The target is an Imm33-like domain-containing protein from Bacillota.

Target sequence: MIKFSDKIVTAKNVLQLDEVYLQRASDCEKGDSGWYIGSVEETEDELEAFYAYQLLKIRPSIIQVLALPYEYLVVFEKGKIKAILDDKDVDVWNGVIN

Starting nanobody, numbered sequentially along the chain: QLQLVESGGGLVQAGGSMRLSCAASGTDRSRLMGWHRQAPGKQRELVARILGSVTYYDDSVKGRFTISRDNTKNTVYLQMNSLKVEDTAVYYCAARENRTYSSTKNRLYWGQGTQVTVSS

The predicted pose of the binder on its target:
């Protein structure tokens, strides 16, 4: 149910990093997608908000995951999906393939 | 509020082993947890991090330290083997708040730290 006009929150300067995670919170306000993009190497950063269409210009690979349900978490490493965790922390990316 | 309580530090001989624990409370879960350390006169540095099933280690501890997590207890562990004098530091548990764009900063929460001293 994400719209390209919904907002995605990022840690400042995270979009230049090879290793990031995305987490979708269910307690977001209207106009927020619930997605947060952060560094796997934790630092205390200010936050920025982008419209989803703006981020797709910068990191188009995230389109693969934006429609995932609330409480999902995605790990990117070197521009590739390393893991997708569902709301129970089960890795559904590296699990059984049909 | 998210609270982190470390345990398990102390004095150990070089070559020995030690296990640190960090229990998180005040939230249902914190999905990004890890360990940092600060040796005297040095800046705090990342040691290991766990995010679901994905782990990261500083190069200086790879093969010697193992991070693991018990999701049923919301507890993260650091198993430290083959300890060296240079591993001497205060070890801090850290976790990131699960937040959307409702605040101006995304913050790390820190435990009080536990001293690990490796004697030669």
């Amino acid at each position: 149910m994400i719209k390209f006009s919904d907002k995605i929150v990022t840690a400042k300067n995270v979009l230049q990093l090879d290793e990031v995670y995305l987490q979708r919170a269910s307690d977001c306000e209207k106009g927020d997608s619930g997605w947060y993009i952060g560094s796997v190497e934790e630092t205390e950063d200010e936050l920025e908000a982008f419209y989803a269409y703006q981020l797709l210009k910068i990191r188009p690979s995230i389109i693969q995951v934006l429609a995932l349900p609330y409480e999902y978490l995605v790990v990117f490493e070197k521009g590739k999906i390393k893991a997708i965790l569902d709301d129970k922390d089960v890795d559904v990316w590296n699990g059984v393939i049909n | 509020q998210l609270q982190l309580v470390e345990s398990g530090g102390g004095l150990v001989q070089a070559g020995g082993s030690m296990r640190l624990s960090c229990a998180a409370s005040g939230t249902d879960r914190s999905r990004l947890m890890g360990w940092h350390r600060q040796a005297p006169g040095k800046q705090r540095e990342l040691v290991a991090r766990i995010l679901g099933s994905v782990t990261y280690y500083d190069d200086s501890v790879k093969g010697r330290f193992t991070i693991s997590r018990d999701n049923t207890k919301n507890t993260v562990y650091l198993q430290m083997n083959s300890l060296k004098v240079e591993d001497t530091a205060v070890y801090y548990c850290a976790a990131r708040e699960n937040r959307t764009y409702s605040s101006t900063k995304n913050r790390l929460y820190w435990g009080q730290g536990t001293q690990v001293t490796v004697s030669s």

All structures and outcomes here are computed predictions, with no binding measured.

What happens when the binder changes from R to K at position 96, in CDR3? Computed binding goes up, and this mutant becomes the baseline, the design that receives the next replacement. The arginine hydrogen-bonds to target Y21 and rests against E42. The lysine instead bonds to the target backbone at S39 and E41 and forms a salt bridge with D45. Its compact charged tip may fit this acidic loop more easily than arginine's broad one, although other contacts also change.

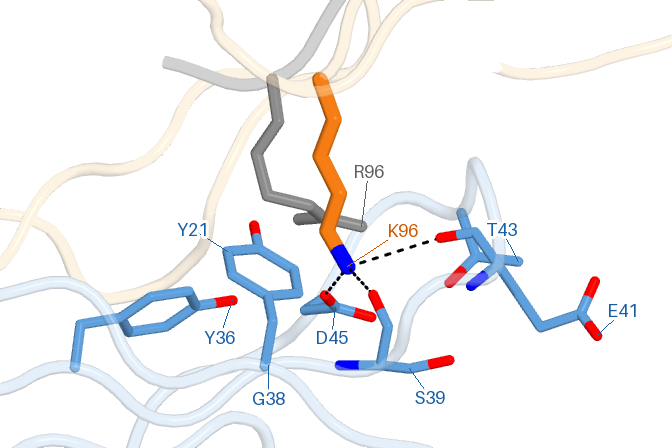
R to K at position 96, with the old side chain in gray, the new one in orange and target residues, including Y21, S39, E41 and D45, in blue. Each close-up shows one of several predicted models, with close polar atoms joined by dashes; a bond that most other predictions lack is treated as absent in the text.

How does R to Y at position 49, in CDR2, fare? It comes out behind in the prediction, so R49 stays. Both side chains touch target V40, but only the arginine also hydrogen-bonds to its backbone. Losing that bond, along with a positive charge beside an acidic loop, is the likely cost.

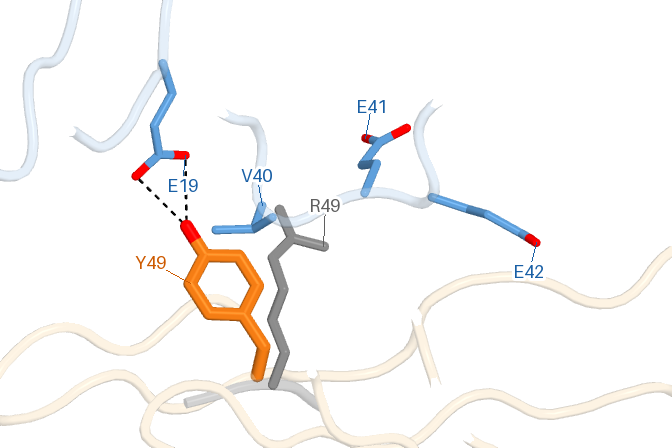
R to Y at position 49, beside target E19, V40, E41 and E42.

Does L to K at position 108, late in CDR3, make a difference? Computed binding stays about level, and the baseline keeps its leucine. The lysine gives up contact with target E42 and T43 for a salt bridge with D45. The binder also shifts on the target, and its K96 loses the bonds to the target backbone, so gains and losses may cancel.

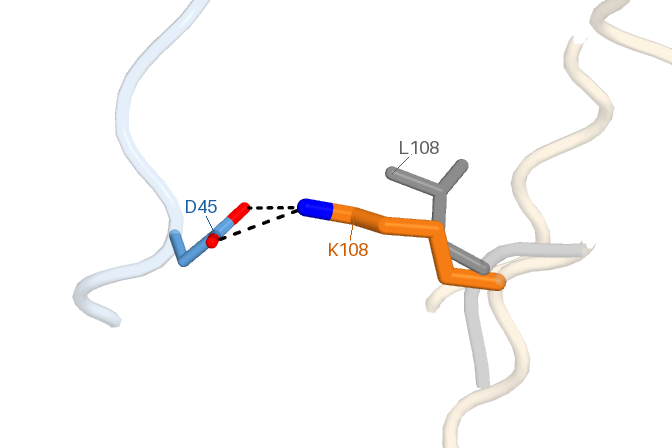
L to K at position 108, near target D45, with the old binder laid onto the new pose.

What about L to F at position 51, in CDR2? This replacement is expected to reduce affinity and is dropped. The leucine sits against Y21, L73 and V75 on the target's strands. Phenylalanine keeps L73 and V75 but trades Y21 for V40, while binder R29 and K96 lose hydrogen bonding to the target backbone. The ring is suitably hydrophobic, but its bulk may disturb the surrounding fit.

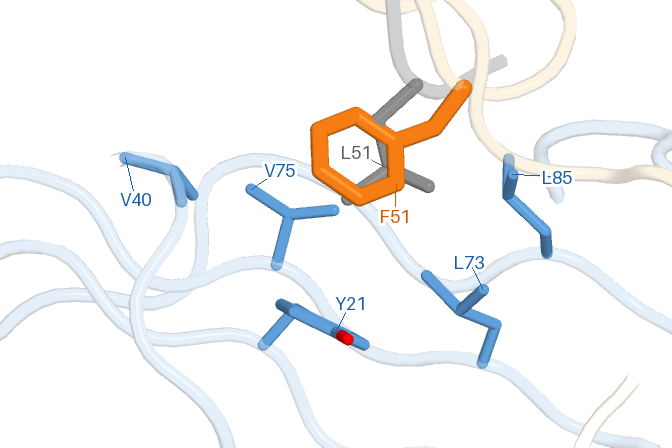
L to F at position 51, among target Y21, V40, L73, V75 and L85.

Next door, what comes of G to R at position 52? The prediction is essentially unchanged, and glycine remains. Where the glycine only grazes target L85, the arginine bonds to the backbone of E71 and D86, lies against L73 and pairs with D89. However, binder R31 loses its own contacts with target E71, L73 and D86. One arginine seems simply to take over the job of another.

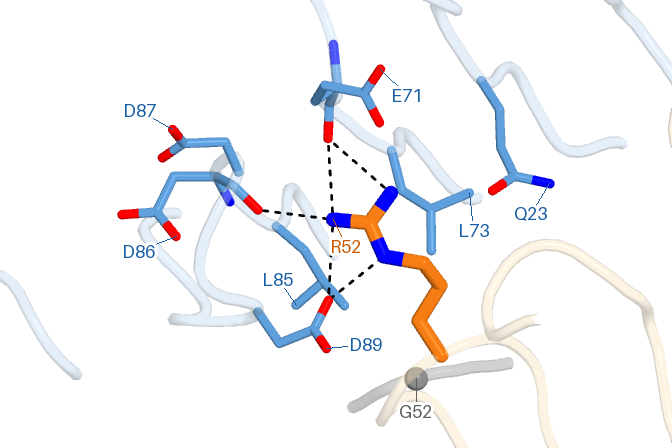
G to R at position 52, near target E71, L73, D86 and D89, with the old binder laid onto the new pose.

How does the design respond to K to Y at position 96? Computed binding holds roughly steady, and K96 is retained. The tyrosine makes no lasting contact, giving up the lysine's links to target S39, E41 and D45. The binder settles differently, with its R49 bonding to the backbone of target E42 and its L51 and V54 reaching target V40. These contacts may compensate, which suggests that the lysine's bonds are not the only way to improve on arginine here.

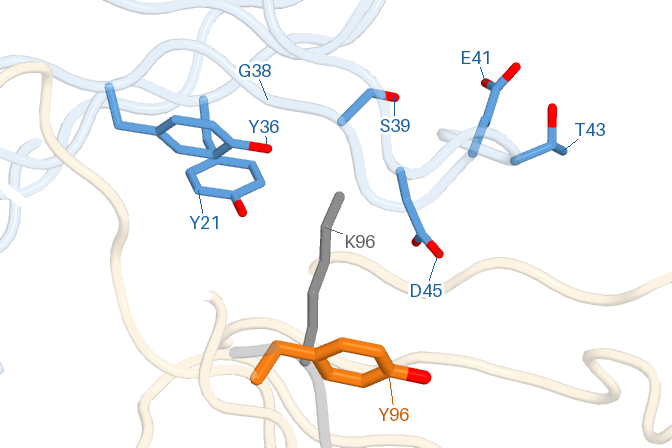
K to Y at position 96, with target Y21, S39, E41 and D45.

Does S to N at position 53, in CDR2, change anything? Expected affinity is about the same, so the serine stays. Both small polar side chains touch target D91 and hydrogen-bond to it, and either appears adequate for that role.

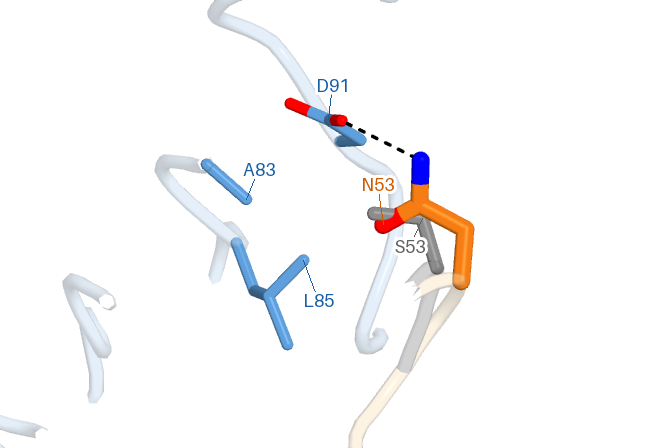
S to N at position 53, next to target A83, L85 and D91.

Where does R to Y at position 99, in CDR3, lead? The mutant comes out ahead in the prediction and becomes the baseline. The arginine only brushes target Y36 and L47, whereas the tyrosine lies against V9, A25, Y36 and L47, and its backbone hydrogen-bonds to Q23. This largely nonpolar patch probably suits an aromatic ring better than a flexible, charged side chain. Elsewhere, binder L51 reaches target L85, and binder Y101 gains a hydrogen bond to target D32.

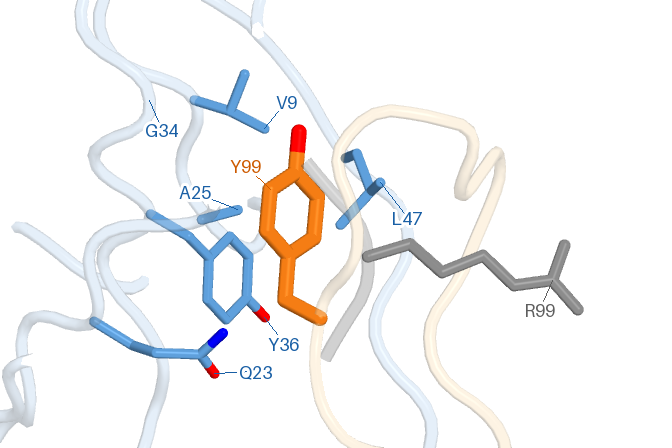
R to Y at position 99, with target V9, Q23, A25, Y36 and L47.

What is the effect of L to I at position 108? Computed binding hardly moves, and the replacement is not carried forward. Isoleucine lies along target E42, T43 and E44 as leucine does. It lacks the leucine's backbone hydrogen bond to E44, with no evident penalty.

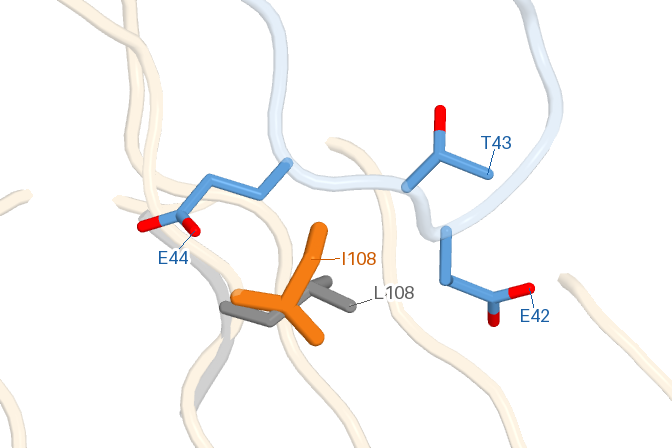
L to I at position 108, alongside target E42, T43 and E44.

And N to G at position 98, in CDR3? Computed binding goes down, so N98 stays. Its direct contacts explain little, since the asparagine only skims target Q23 and E71, and the glycine still skims Q23. The neighboring binder Y99, however, loses its backbone bond to target Q23. Glycine makes a chain more flexible and may loosen the stretch of loop that positions the tyrosine.

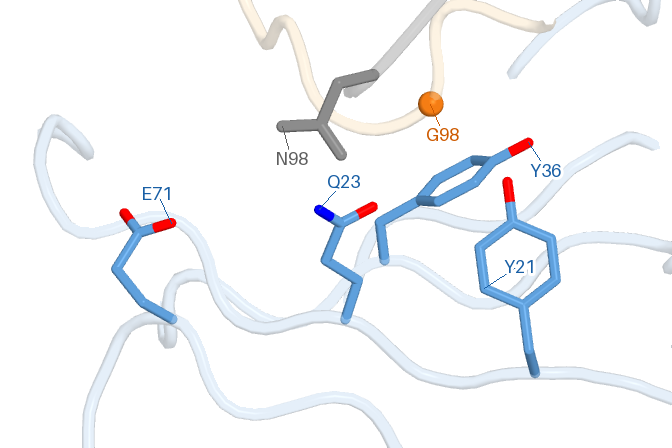
N to G at position 98, near target Y21, Q23, Y36 and E71.

What follows from Y to N at position 99? It is expected to reduce affinity sharply, and the baseline keeps Y99. The short, polar asparagine makes only glancing contact with target D27. The packing against target V9, A25, Y36 and L47 disappears, as does the backbone bond to Q23, and farther away binder S53 lets go of target D91. Together with the arginine result, this suggests that the patch favors a broad, mostly nonpolar surface.

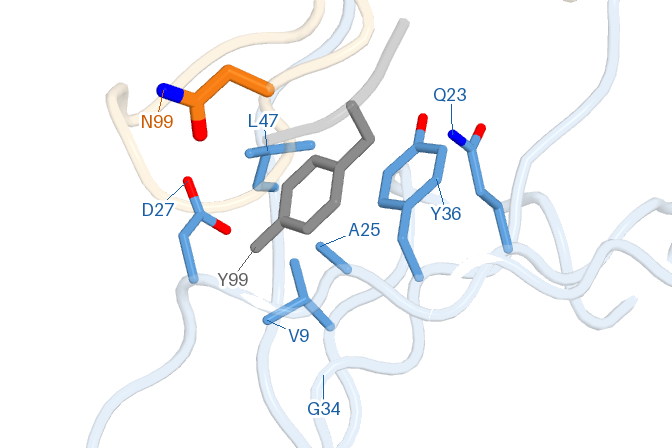
Y to N at position 99, with target V9, A25, D27, Y36 and L47.

Does A to G at position 94, at the base of CDR3, matter? The two designs are about even in the prediction, and alanine is kept. Either residue scarcely reaches target E42, so the methyl group seems to add little at the interface. Binder Y101 loses its hydrogen bond to target D32 without apparent cost.

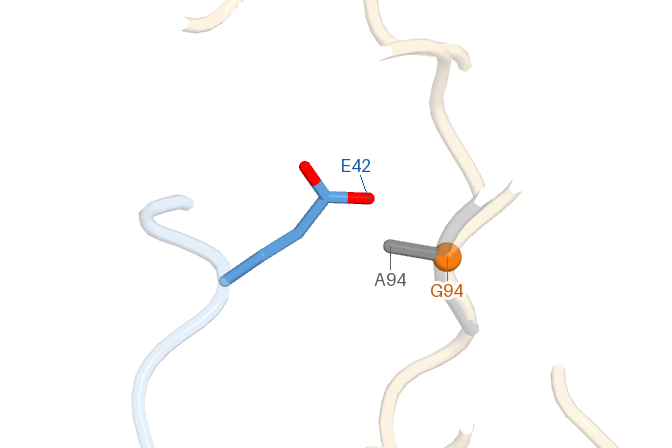
A to G at position 94, near target E42.

How does L to F at position 32, in CDR1, compare? It falls behind in the prediction and is set aside. Both residues touch target V40, so that contact does not explain the result. Binder N98 gains a hydrogen bond to target Q23, but binder L51 loses contact with target Y21. The larger ring may unsettle the packing nearby.

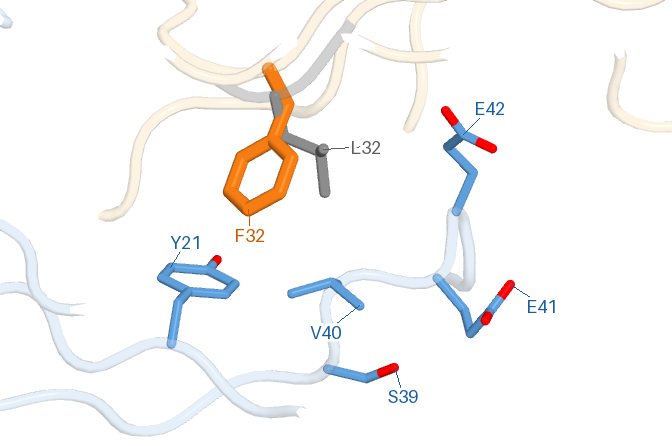
L to F at position 32, with target Y21, S39, V40, E41 and E42.

What does N to I at position 106, in CDR3, do? It is expected to enhance affinity, and the mutant becomes the baseline. The asparagine hydrogen-bonds to target Y36, while the isoleucine packs against Y36, D45 and L47. Both keep a backbone-to-backbone bond with target D45. Because target Y36 and L47 also meet binder Y99, the isoleucine plausibly extends one hydrophobic cluster, which appears to be worth more than the polar bond it replaces.

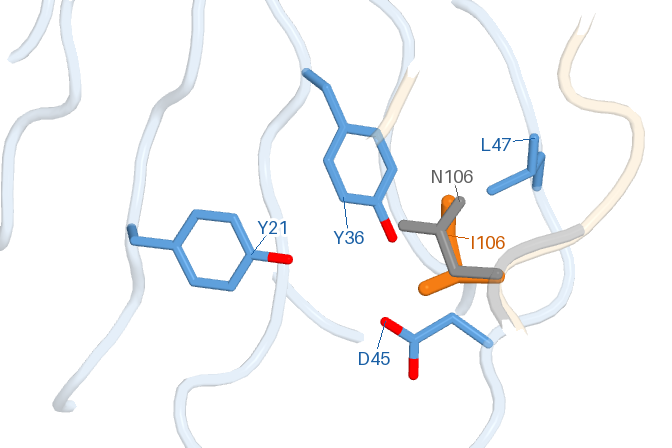
N to I at position 106, beside target Y36, D45 and L47.

How does L to N at position 51 turn out? Computed binding goes down, and L51 stays. In this baseline the leucine touches target Y21, L73, V75 and L85, of which asparagine retains only Y21. Binder R49 also loses its bond to the backbone of target V40. Asparagine is close to leucine in size, so its polarity is the likely problem. Taken with the phenylalanine result, this suggests that both shape and hydrophobicity matter here.

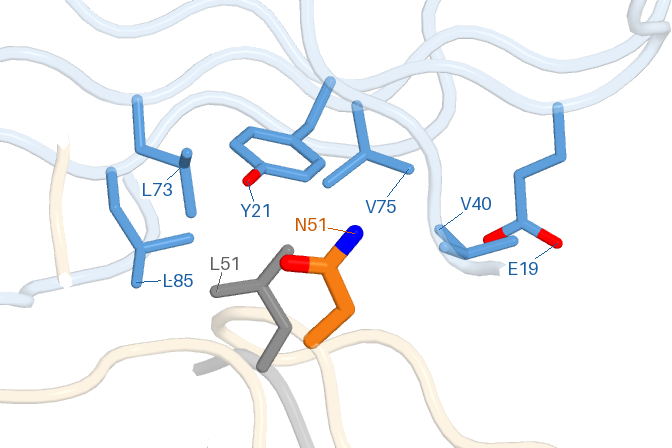
L to N at position 51, among target Y21, L73, V75 and L85.

What of R to K at position 49? Predicted affinity is little changed, and the arginine is retained. Lysine preserves the hydrogen bond to the backbone of target V40, adds a salt bridge with E41 and touches E42, while binder L51 loses contact with target V75 and L85. Since lysine is tolerated and tyrosine is not, a long, positively charged hydrogen-bond donor seems to be what counts.

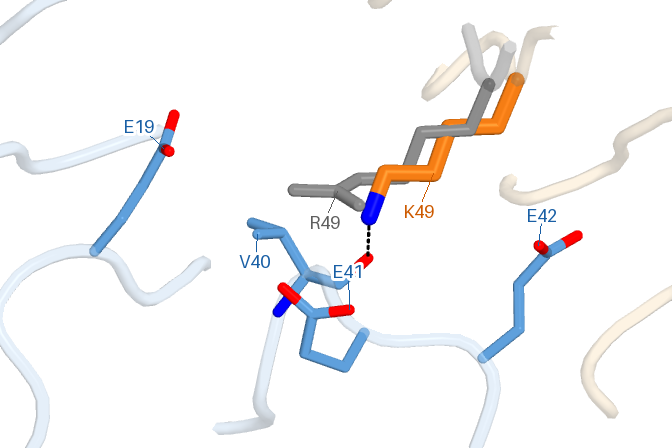
R to K at position 49, beside target E19, V40, E41 and E42.

What happens with K to E at position 105, a charge reversal in CDR3? Computed binding stays about where it is, and so K105 remains. The salt bridge with target E44 disappears, and the glutamate makes only faint contact with D45 and L47. Binder I106 also loses touch with target L47. The contacts do not show why these losses cost so little, though salt bridges exposed to water often contribute only weakly.

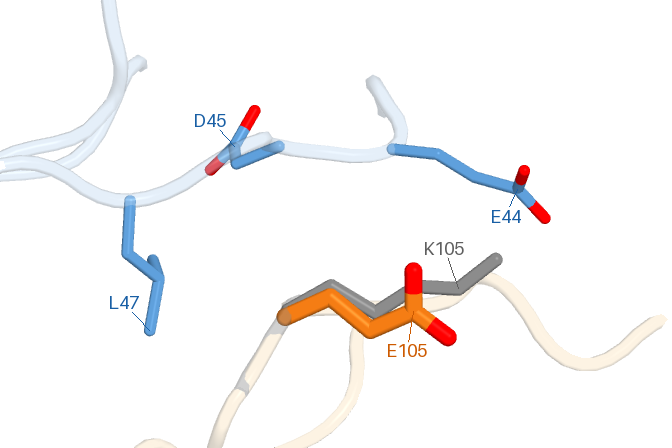
K to E at position 105, near target E44, D45 and L47.

Does L to T at position 108 alter the picture? The mutant runs about level in the prediction, leaving the baseline as it is. The leucine's contacts with target E42 and E44 give way to packing against T43 and hydrogen bonds with its backbone. Binder K105 gains a salt bridge with target E46, while binder G34 and H36 lose their bonds to target E42. The acidic loop appears to accept several arrangements about equally.

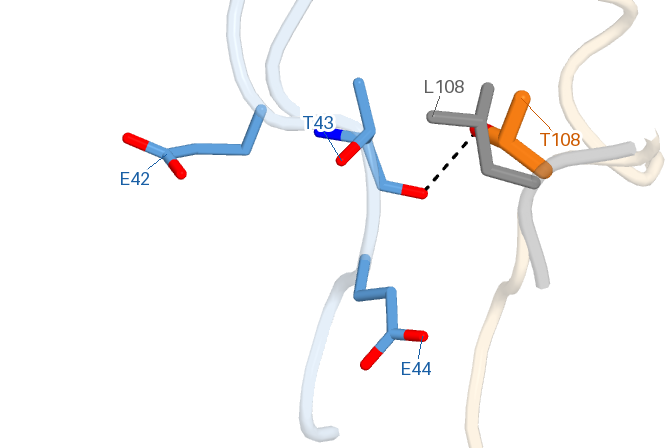
L to T at position 108, alongside target E42, T43 and E44.

The best design in the series combines R to K at position 96, R to Y at position 99 and N to I at position 106. It comes out far ahead of the starting nanobody in the prediction, and its interface is modelled with confidence.

Final sequence: QLQLVESGGGLVQAGGSMRLSCAASGTDRSRLMGWHRQAPGKQRELVARILGSVTYYDDSVKGRFTISRDNTKNTVYLQMNSLKVEDTAVYYCAAKENYTYSSTKIRLYWGQGTQVTVSS

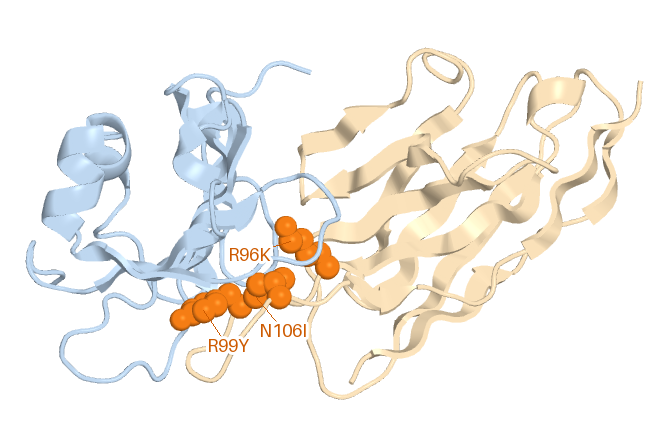
The whole final complex, with the target in pale blue, the binder in pale orange and the side chains that differ from the start as orange spheres.

For this target, the predictions favor a binder whose CDR3 covers the nonpolar patch around target Y36 and L47, with an aromatic ring at position 99 and a branched hydrophobic side chain at 106. They also favor leucine at binder position 51, against target Y21, L73, V75 and L85. Along the target's stretch from S39 to D45, they prefer arginine or lysine at binder position 49, and lysine over arginine at 96, where tyrosine does about as well in a shifted pose. Binder R29 and R31 pair with the acidic region around target E71 and D89, although no mutant tests them directly.

Binder positions 52, 53, 94, 105 and 108 tolerate the replacements tried, with no clear predicted gain. The predictions argue against phenylalanine at 32 or 51, tyrosine at 49, glycine at 98, and asparagine where nonpolar packing is available, at 51, at 106 and above all at 99.